A binder for this site must cover exposed aromatic side chains while accommodating the arginines and lysines around them, which are costly to shield from water without a polar partner. The site belongs to a BPL/LPL catalytic domain-containing protein from Endomicrobiia. All structures and effects described here come from a structural model and, though plausible, have not been checked by experiment.

Target sequence: MLRWIDDVPRSAAMNMALDEMLFNEYKSNPVLRTYYWDNAYTTIGYFQKVKDTDGSGLVRRFTGGLTVNHHNDISYSVIISSGFFNVYNQQEIYRNIHLAIQKALQMLGISSIILDKKTGNTSTSSICAQTFCKNDLILNGKKIAGSCLRRRGSKLIVQGSIYIYLNDTAKKVFSVNFAKKTAEFLKTEIKVSSFDNNDIRQAQNIAGEKYSNLQWNNKF

Starting minibinder sequence: NKLSPEEKFEEIGKIIKKLVKNAKKDLKKYSQKELAKDYAEINKYYVKLEKKGGHKERLEDVEVASSSLLDKLDVLANKDYEKEKKK

A model of the two together, with the target as the first chain:
């Protein structure tokens, strides 16, 4: 059973804390959390130096990667066992998630492409100035999905964002279809779930120790 | 010359930070063999420090860095596989 949580808009600190809580508590059933932001925020990767970033009020993720600006993006986390895919095939994990996103967007009449090889942009390219990689999800010449992965023993989490504006109705249609396509590639059924008060208290404790704490956010 | 587990952990932390920094700029500077060596070294000392306890923050650093190294190893391995498959 894929535990699907279609969550409400939250602060960056709570969003990161909830992802970490879900990852820490993972046992065997895969998890998909789709979530949103109650304001504009910037998250940075685990090893990013604060001096190399543009802003104040940053929240450091517990996954790697680069700076991400959040507001109207749809964010997600996928938590699965490492044994579901080959240990050395993390590009296949990214590809399957991006395929699920592509198919969910197609259900809304939004056609995107997944690149089958790395491309570099030049000043003369019709594609925007971004460097594109194999398995990137592209819409209107722009990369619209990015993700980072963290492994711990036999489990992993992918944290990602989808840089597309959808109104509230379209978001619901997208999220349902994204969850369905995710369950398909995981070869399982969906169980709709939500956080209880104990979950929220645990996440608040994690946020206090890390994601609301300058010692964590500024550790590099 | 044998370093204590703490000294080796500090050296690995420096290596991880260096590799993450350089790999952001040019993945082609690092061969699959070099990255695999660094990954194996990191895992060797992760187990030793985990047993000792009391190194929670450093173990988290190693965990995230190991995930990043696997991601890069996977990218390089897929390039080699695709080349051989097309031959």
């Amino acid at each position: 059973m894929l535990r699907w949580i279609d969550d409400v808009p939250r602060s960056a600190a709570m969003n990161m804390a909830l992802d970490e809580m879900l990852f820490n508590e993972y046992k065997s059933n895969p998890v998909l959390r789709t979530y949103y932001w109650d304001n504009a925020y910037t998250t940075i990767g685990y090893f990013q130096k604060v001096k190399d970033t543009d802003g104040s009020g940053l929240v450091r993720r517990f996954t790697g990667g680069l700076t991400v600006n959040h507001h109207n993006d749809i964010s997600y986390s996928v938590i699965i066992s490492s044994g579901f895919f080959n240990v050395y095939n993390q590009q296949e994990i990214y590809r399957n998630i991006h395929l699920a996103i592509q198919k969910a967007l197609q259900m809304l009449g939004i056609s995107s492409i997944i690149l089958d090889k790395k491309t570099g942009n030049t000043s003369t390219s019709s594609i925007c100035a971004q460097t594109f990689c194999k398995n990137d999800l592209i819409l209107n010449g722009k990369k619209i999905a990015g993700s980072c992965l963290r492994r711990r023993g036999s489990k992993l989490i992918v944290q990602g964002s989808i840089y597309i504006y959808l109104n509230d109705t379209a978001k619901k249609v997208f999220s349902v279809n994204f969850a369905k396509k995710t369950a398909e590639f995981l070869k399982t059924e969906i169980k709709v779930s939500s956080f209880d008060n104990n979950d929220i208290r645990q996440a608040q404790n994690i946020a206090g120790e890390k994601y609301s704490n300058l010692q964590w956010n500024n550790k590099f | 010359n044998k370093l204590s587990p703490e000294e080796k952990f500090e050296e690995i932390g420096k290596i991880i930070k260096k590799l993450v920094k350089n790999a952001k700029k040019d993945l082609k500077k690092y061969s699959q063999k070099e990255l695999a060596k660094d990954y194996a070294e990191i895992n060797k000392y992760y187990v030793k420090l985990e047993k000792k306890g009391g190194h929670k923050e450093r173990l988290e650093d190693v965990e995230v860095a190991s995930s990043s190294l696997l991601d890069k190893l996977d990218v390089l391995a897929n390039k080699d596989y695709e080349k051989e498959k097309k031959k």

The 87-residue binder initially docks mainly through helix 3. Its Glu57, Glu60, Asp61 and Glu63 form salt bridges with basic target residues, while its Val64 and Ala65, with Val20 of helix 1, lie against target Phe47. Each variant is compared with the template, the best design up to that point.

Changing leucine 76 to asparagine and asparagine 78 to glutamate, both in helix 4, gives much higher predicted affinity. Neither position engages the target appreciably, before or after. The binder shifts, however, bringing its Leu70 against target Val87 and its Leu73 against target Tyr88, while its Asp74 leaves target Tyr88 and Asn89. The benefit may be indirect and cannot be assigned to either change alone. Both enter the template.

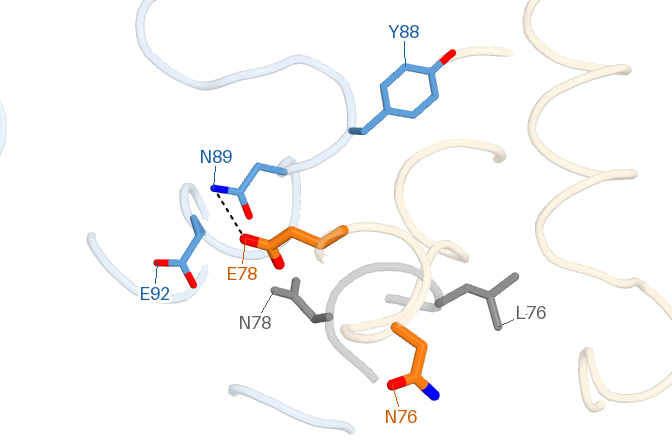
Leucine 76 to asparagine and asparagine 78 to glutamate, with old side chains gray, new ones orange, and target Tyr88, Asn89 and Glu92 blue. Dashes in these pictures mark polar contacts in a single prediction; a bond that most other predictions lack is treated as absent in the text.

With tyrosine 39 to asparagine in helix 2 and aspartate 71 to proline in helix 3, predicted affinity is much lower, and no reliable binding mode emerges. In the template, Tyr39 only grazes the target, whereas Asp71 hydrogen-bonds to target Gln90, Gln91 and Tyr94. Proline lacks the carboxylate and tends to disrupt helices, making it the likelier cause, although the two changes are not separated.

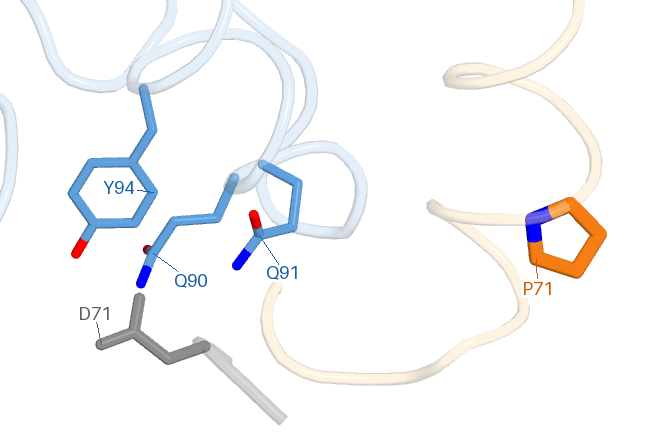
Aspartate 71 to proline, with target Gln90, Gln91 and Tyr94.

For alanine 65 to aspartate in helix 3, predicted affinity is much lower. The alanine methyl rests on target Phe47, and with aspartate the binder cannot be placed with confidence. A short carboxylate held beside an aromatic ring probably loses hydration without compensation.

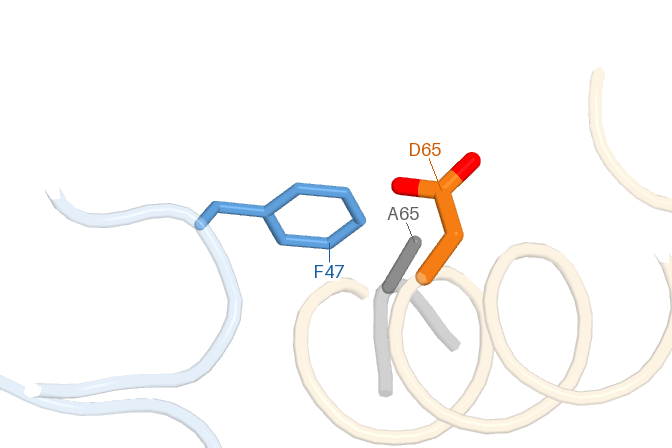
Alanine 65 to aspartate, beside target Phe47.

Changing serine 67 to tryptophan in helix 3 makes predicted affinity much lower. The serine lies against target Arg150 and hydrogen-bonds to the backbone of target Arg151. The variant has no well-defined docking, suggesting that an indole cannot fit where the small hydroxyl sits.

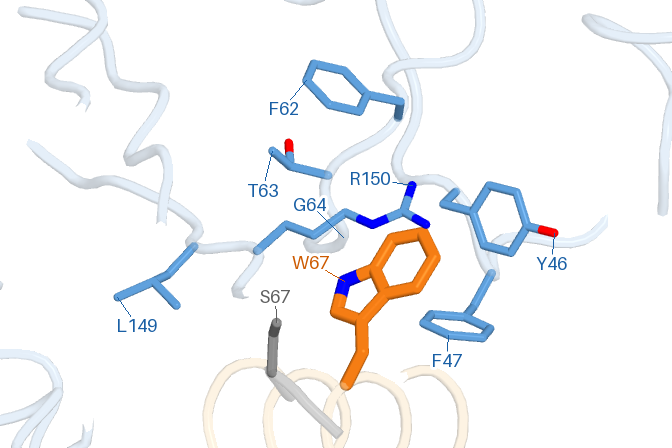
Serine 67 to tryptophan, among target residues including Tyr46, Phe47, Leu149 and Arg150.

Alanine 65 to arginine leaves predicted affinity about the same, and the template is retained. Arginine still contacts target Phe47, while a shift of the binder exchanges several contacts elsewhere. Unlike aspartate, it can offer the ring a hydrocarbon stem or a cation, which may explain why it is tolerated.

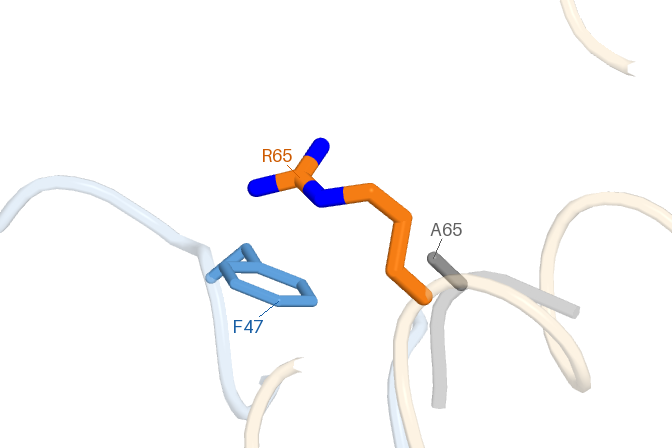
Alanine 65 to arginine, beside target Phe47.

When the change is glutamate 63 to lysine, in helix 3, predicted affinity is much lower. The glutamate forms salt bridges with target Arg150 and Arg152. Reversing its charge presumably turns attraction into repulsion, and the model finds no dependable arrangement of the complex.

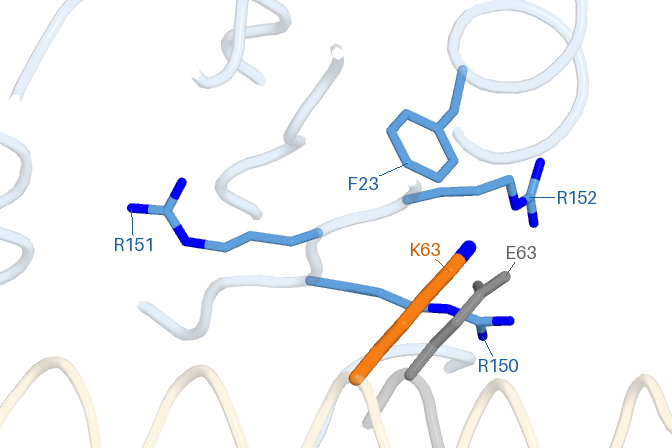
Glutamate 63 to lysine, with target Phe23, Arg150, Arg151 and Arg152.

The variant carrying glutamate 63 to threonine has much lower predicted affinity. Threonine scarcely reaches the target arginines, and binder Glu60 also loses its salt bridge to target Lys210. Since a neutral residue is costly too, the position appears to need the charge and reach of glutamate.

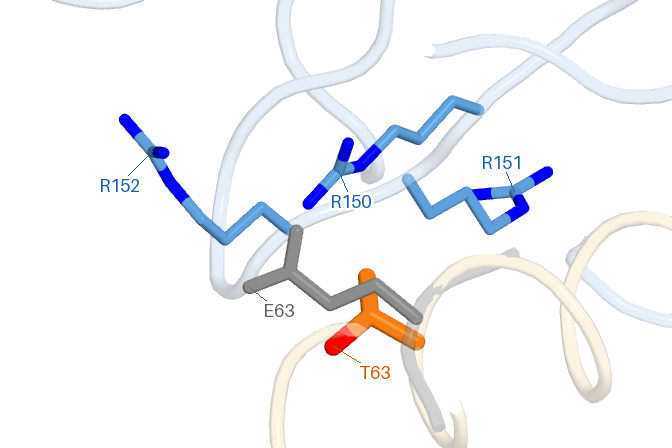
Glutamate 63 to threonine, facing target Arg150, Arg151 and Arg152.

After changing leucine 73 to asparagine, in the loop following helix 3, predicted affinity is essentially unchanged. This position loses its contact with target Tyr88, but the binder shifts and its Ala36 meets that residue instead, possibly compensating. The template keeps leucine.

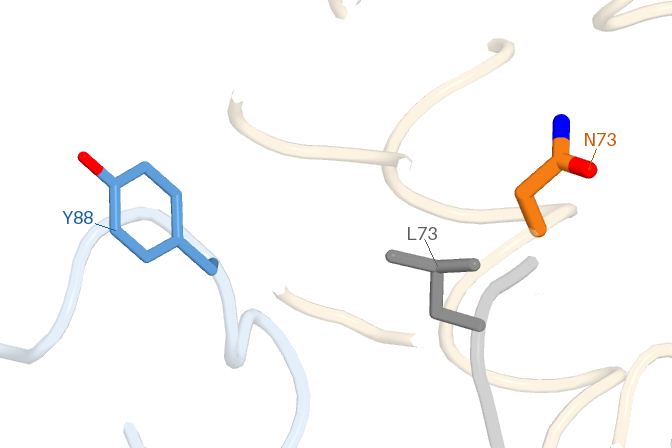
Leucine 73 to asparagine, near target Tyr88.

Serine 67 to arginine results in much lower predicted affinity, with no convincing placement of the binder. It removes the hydroxyl near the target backbone and introduces a long cation beside target Arg150 and Arg151. Repulsion may contribute, but excess size would account for both this result and that for tryptophan.

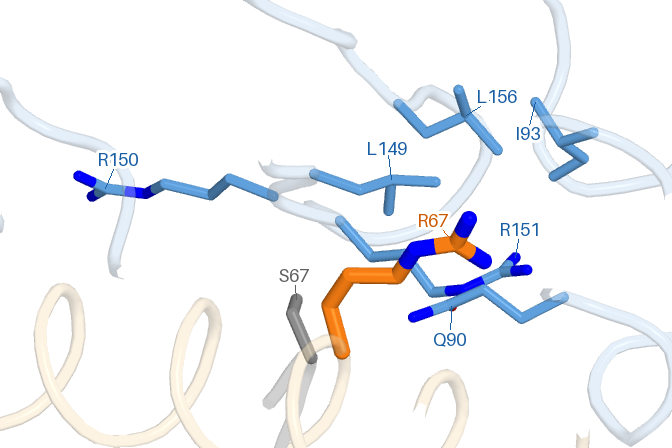
Serine 67 to arginine, with target residues including Gln90, Leu149, Arg150 and Arg151.

With tyrosine 39 to glutamate, predicted affinity is lower. Marginal contacts with target Val87 and Tyr88 give way to a salt bridge with target Arg151, but the binder moves and its Leu70 and Leu73 leave Val87 and Tyr88. The lost nonpolar contact may outweigh the new charge pairing.

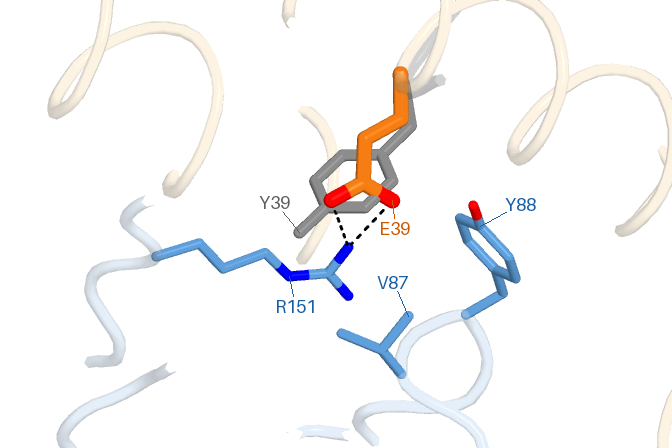
Tyrosine 39 to glutamate, with target Val87, Tyr88 and Arg151.

Changing aspartate 71 to glutamate gives higher predicted affinity. The residue gives up its hydrogen bond to target Gln90, keeps those to Gln91 and Tyr94, and now reaches target Cys148 and Leu149, hydrogen-bonding to the backbone of the latter. The extra methylene plausibly lets the same charge sit more comfortably. This variant becomes the template.

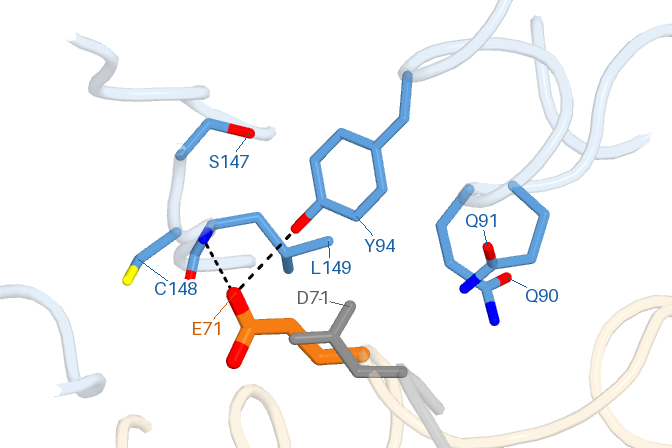
Aspartate 71 to glutamate, with target residues including Gln91, Tyr94, Cys148 and Leu149.

For alanine 23 to lysine in helix 1, combined with leucine 73 to arginine, predicted affinity is much lower. Ala23 lies against target Phe47 and Gln48, whereas lysine makes no lasting contact in the shifted complex. Position 73 trades a backbone hydrogen bond with target Gln90 for a bond to the backbone of target Tyr88, and brings positive charge near target Arg151. Lost packing, repulsion or both could be responsible.

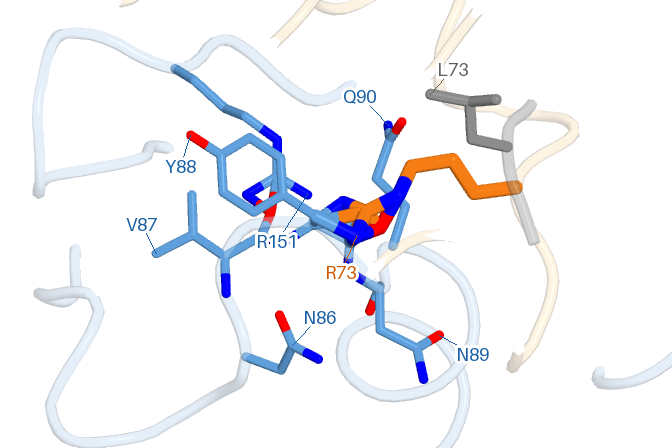
Leucine 73 to arginine, with target residues including Tyr88, Gln90 and Arg151.

Leucine 70 to alanine, in helix 3, makes predicted affinity much higher. In the template, leucine contacts target Gln90, Leu149 and Arg151. Alanine only brushes Gln90, and binder Glu71 loses its hydrogen bond to the Leu149 backbone, which thus seems dispensable. These losses do not explain the gain, although relief of crowding is possible. The change is carried forward.

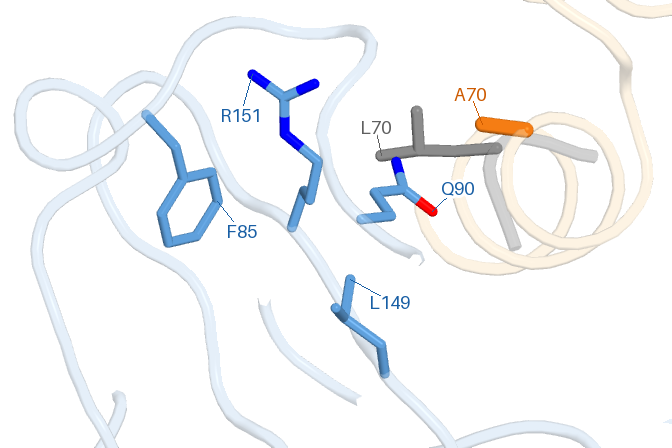
Leucine 70 to alanine, with target Phe85, Gln90, Leu149 and Arg151.

Pairing leucine 19 to arginine in helix 1 with glutamate 57 to arginine in helix 3 yields much lower predicted affinity. Leu19 touches target Phe47 and Glu57 forms a salt bridge with target Lys219, but neither arginine finds a stable partner. Binder Val20 and Ala23 lose contacts as well. Nonpolar packing and a charge pair disappear together, so their contributions cannot be distinguished.

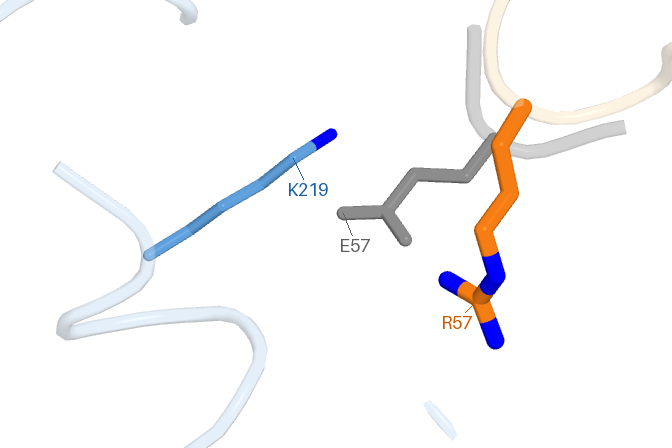
Glutamate 57 to arginine, near target Lys219.

With lysine 8 to methionine in helix 1, predicted affinity is much lower. Neither residue makes sustained contact with the target, yet the binder shifts and its Ile16, Leu19 and Val20 all leave target Phe47. Uncovering that ring could account for the result, though the contacts do not show why this remote change causes it.

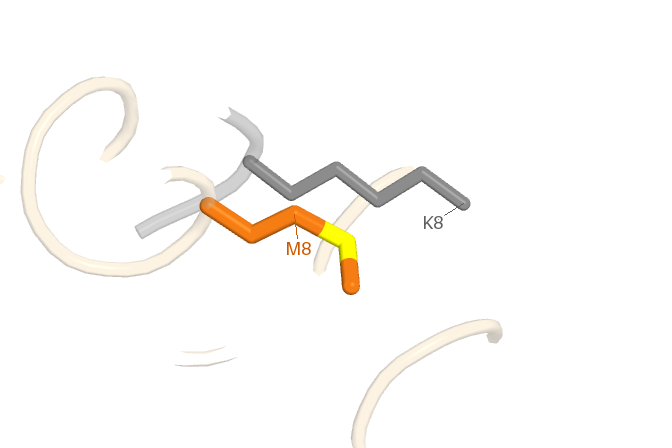
Lysine 8 to methionine, with no target residue near enough to draw.

The variant combining tyrosine 46 to phenylalanine in binder helix 2 with valine 64 to alanine in helix 3 has lower predicted affinity. The first change removes only glancing contacts with target Arg152 and Gly153. At position 64, alanine still meets the target's Tyr46 and Phe47 but no longer reaches its Arg150. Poorer filling of this space is a reasonable explanation, but neither change is tested alone.

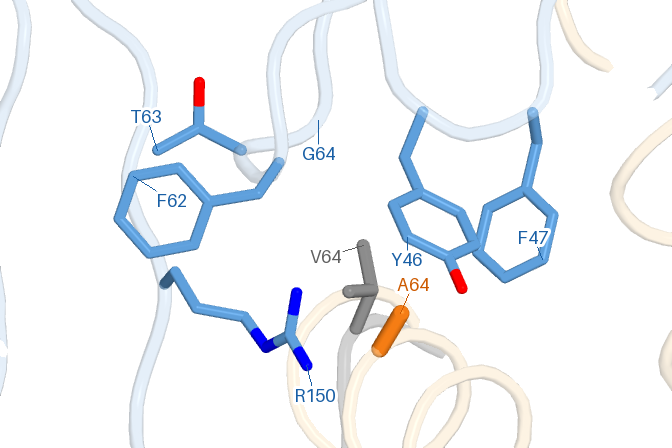
Valine 64 to alanine, among target residues including Tyr46, Phe47 and Arg150.

On changing glutamate 60 to methionine in helix 3, predicted affinity is lower. Methionine preserves contact with target Tyr46 and Trp216 and removes a like charge near target Glu20, but forfeits salt bridges to target Arg150 and Lys210. Those attractions apparently outweigh the repulsion.

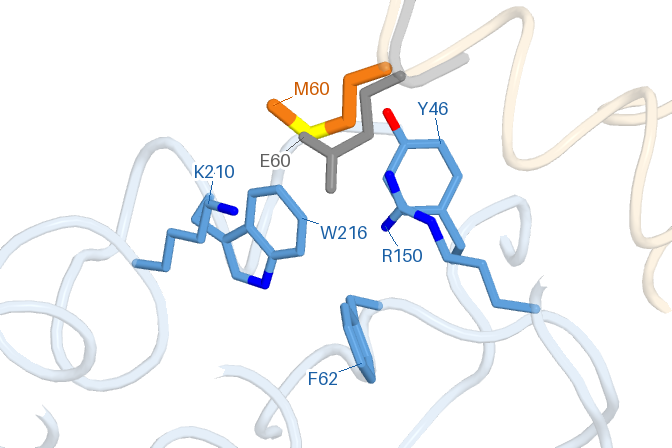
Glutamate 60 to methionine, with target Tyr46, Phe62, Arg150, Lys210 and Trp216.

Lysine 29 to aspartate, in the loop after helix 1, has no appreciable effect on predicted affinity. Neither side chain engages the target persistently, which probably explains why the charge reversal is tolerated. The change is not adopted.

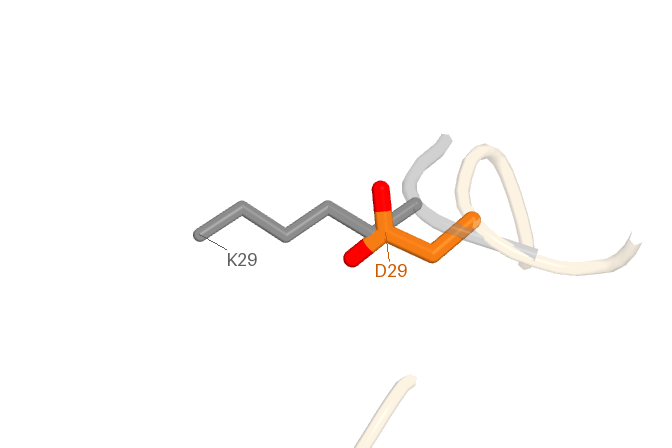
Lysine 29 to aspartate, with no target residue near enough to draw.

The best design overall carries leucine 70 to alanine, aspartate 71 to glutamate, leucine 76 to asparagine and asparagine 78 to glutamate. Its predicted affinity is much higher than that of the starting binder, and its interface is modelled with confidence.

Final sequence: NKLSPEEKFEEIGKIIKKLVKNAKKDLKKYSQKELAKDYAEINKYYVKLEKKGGHKERLEDVEVASSSLAEKLDVNAEKDYEKEKKK

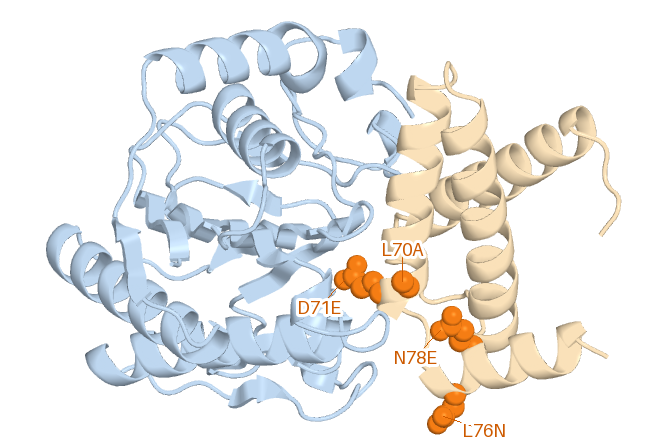
The final complex, with the target pale blue, the binder pale orange and side chains that differ from the start as orange spheres.

Against this target, the predictions favor an acidic face on binder helix 3. The clearest cases are Glu63, paired with target Arg150 and Arg152, and Glu60, paired with target Arg150 and Lys210. Binder Glu57 and Asp61 meet target Lys219, though their individual value is not isolated. At binder position 71, glutamate is preferred to aspartate beside target Tyr94.

The predictions also favor a nonpolar cover for target Phe47, supplied by binder Ile16, Leu19, Val20, Ala23, Val64 and Ala65, with arginine tolerated at 65. Small residues do best at binder positions 67 and 70: serine to hydrogen-bond with the target backbone, and alanine in place of leucine. Binder Asn76 and Glu78 are favored as a pair despite having little direct contact. The changes to avoid, according to the model, are removing the negative charge at 60 or 63, placing aspartate at 65, adding bulk at 67 and, less certainly, putting proline in helix 3 or drawing helix 1 away from target Phe47.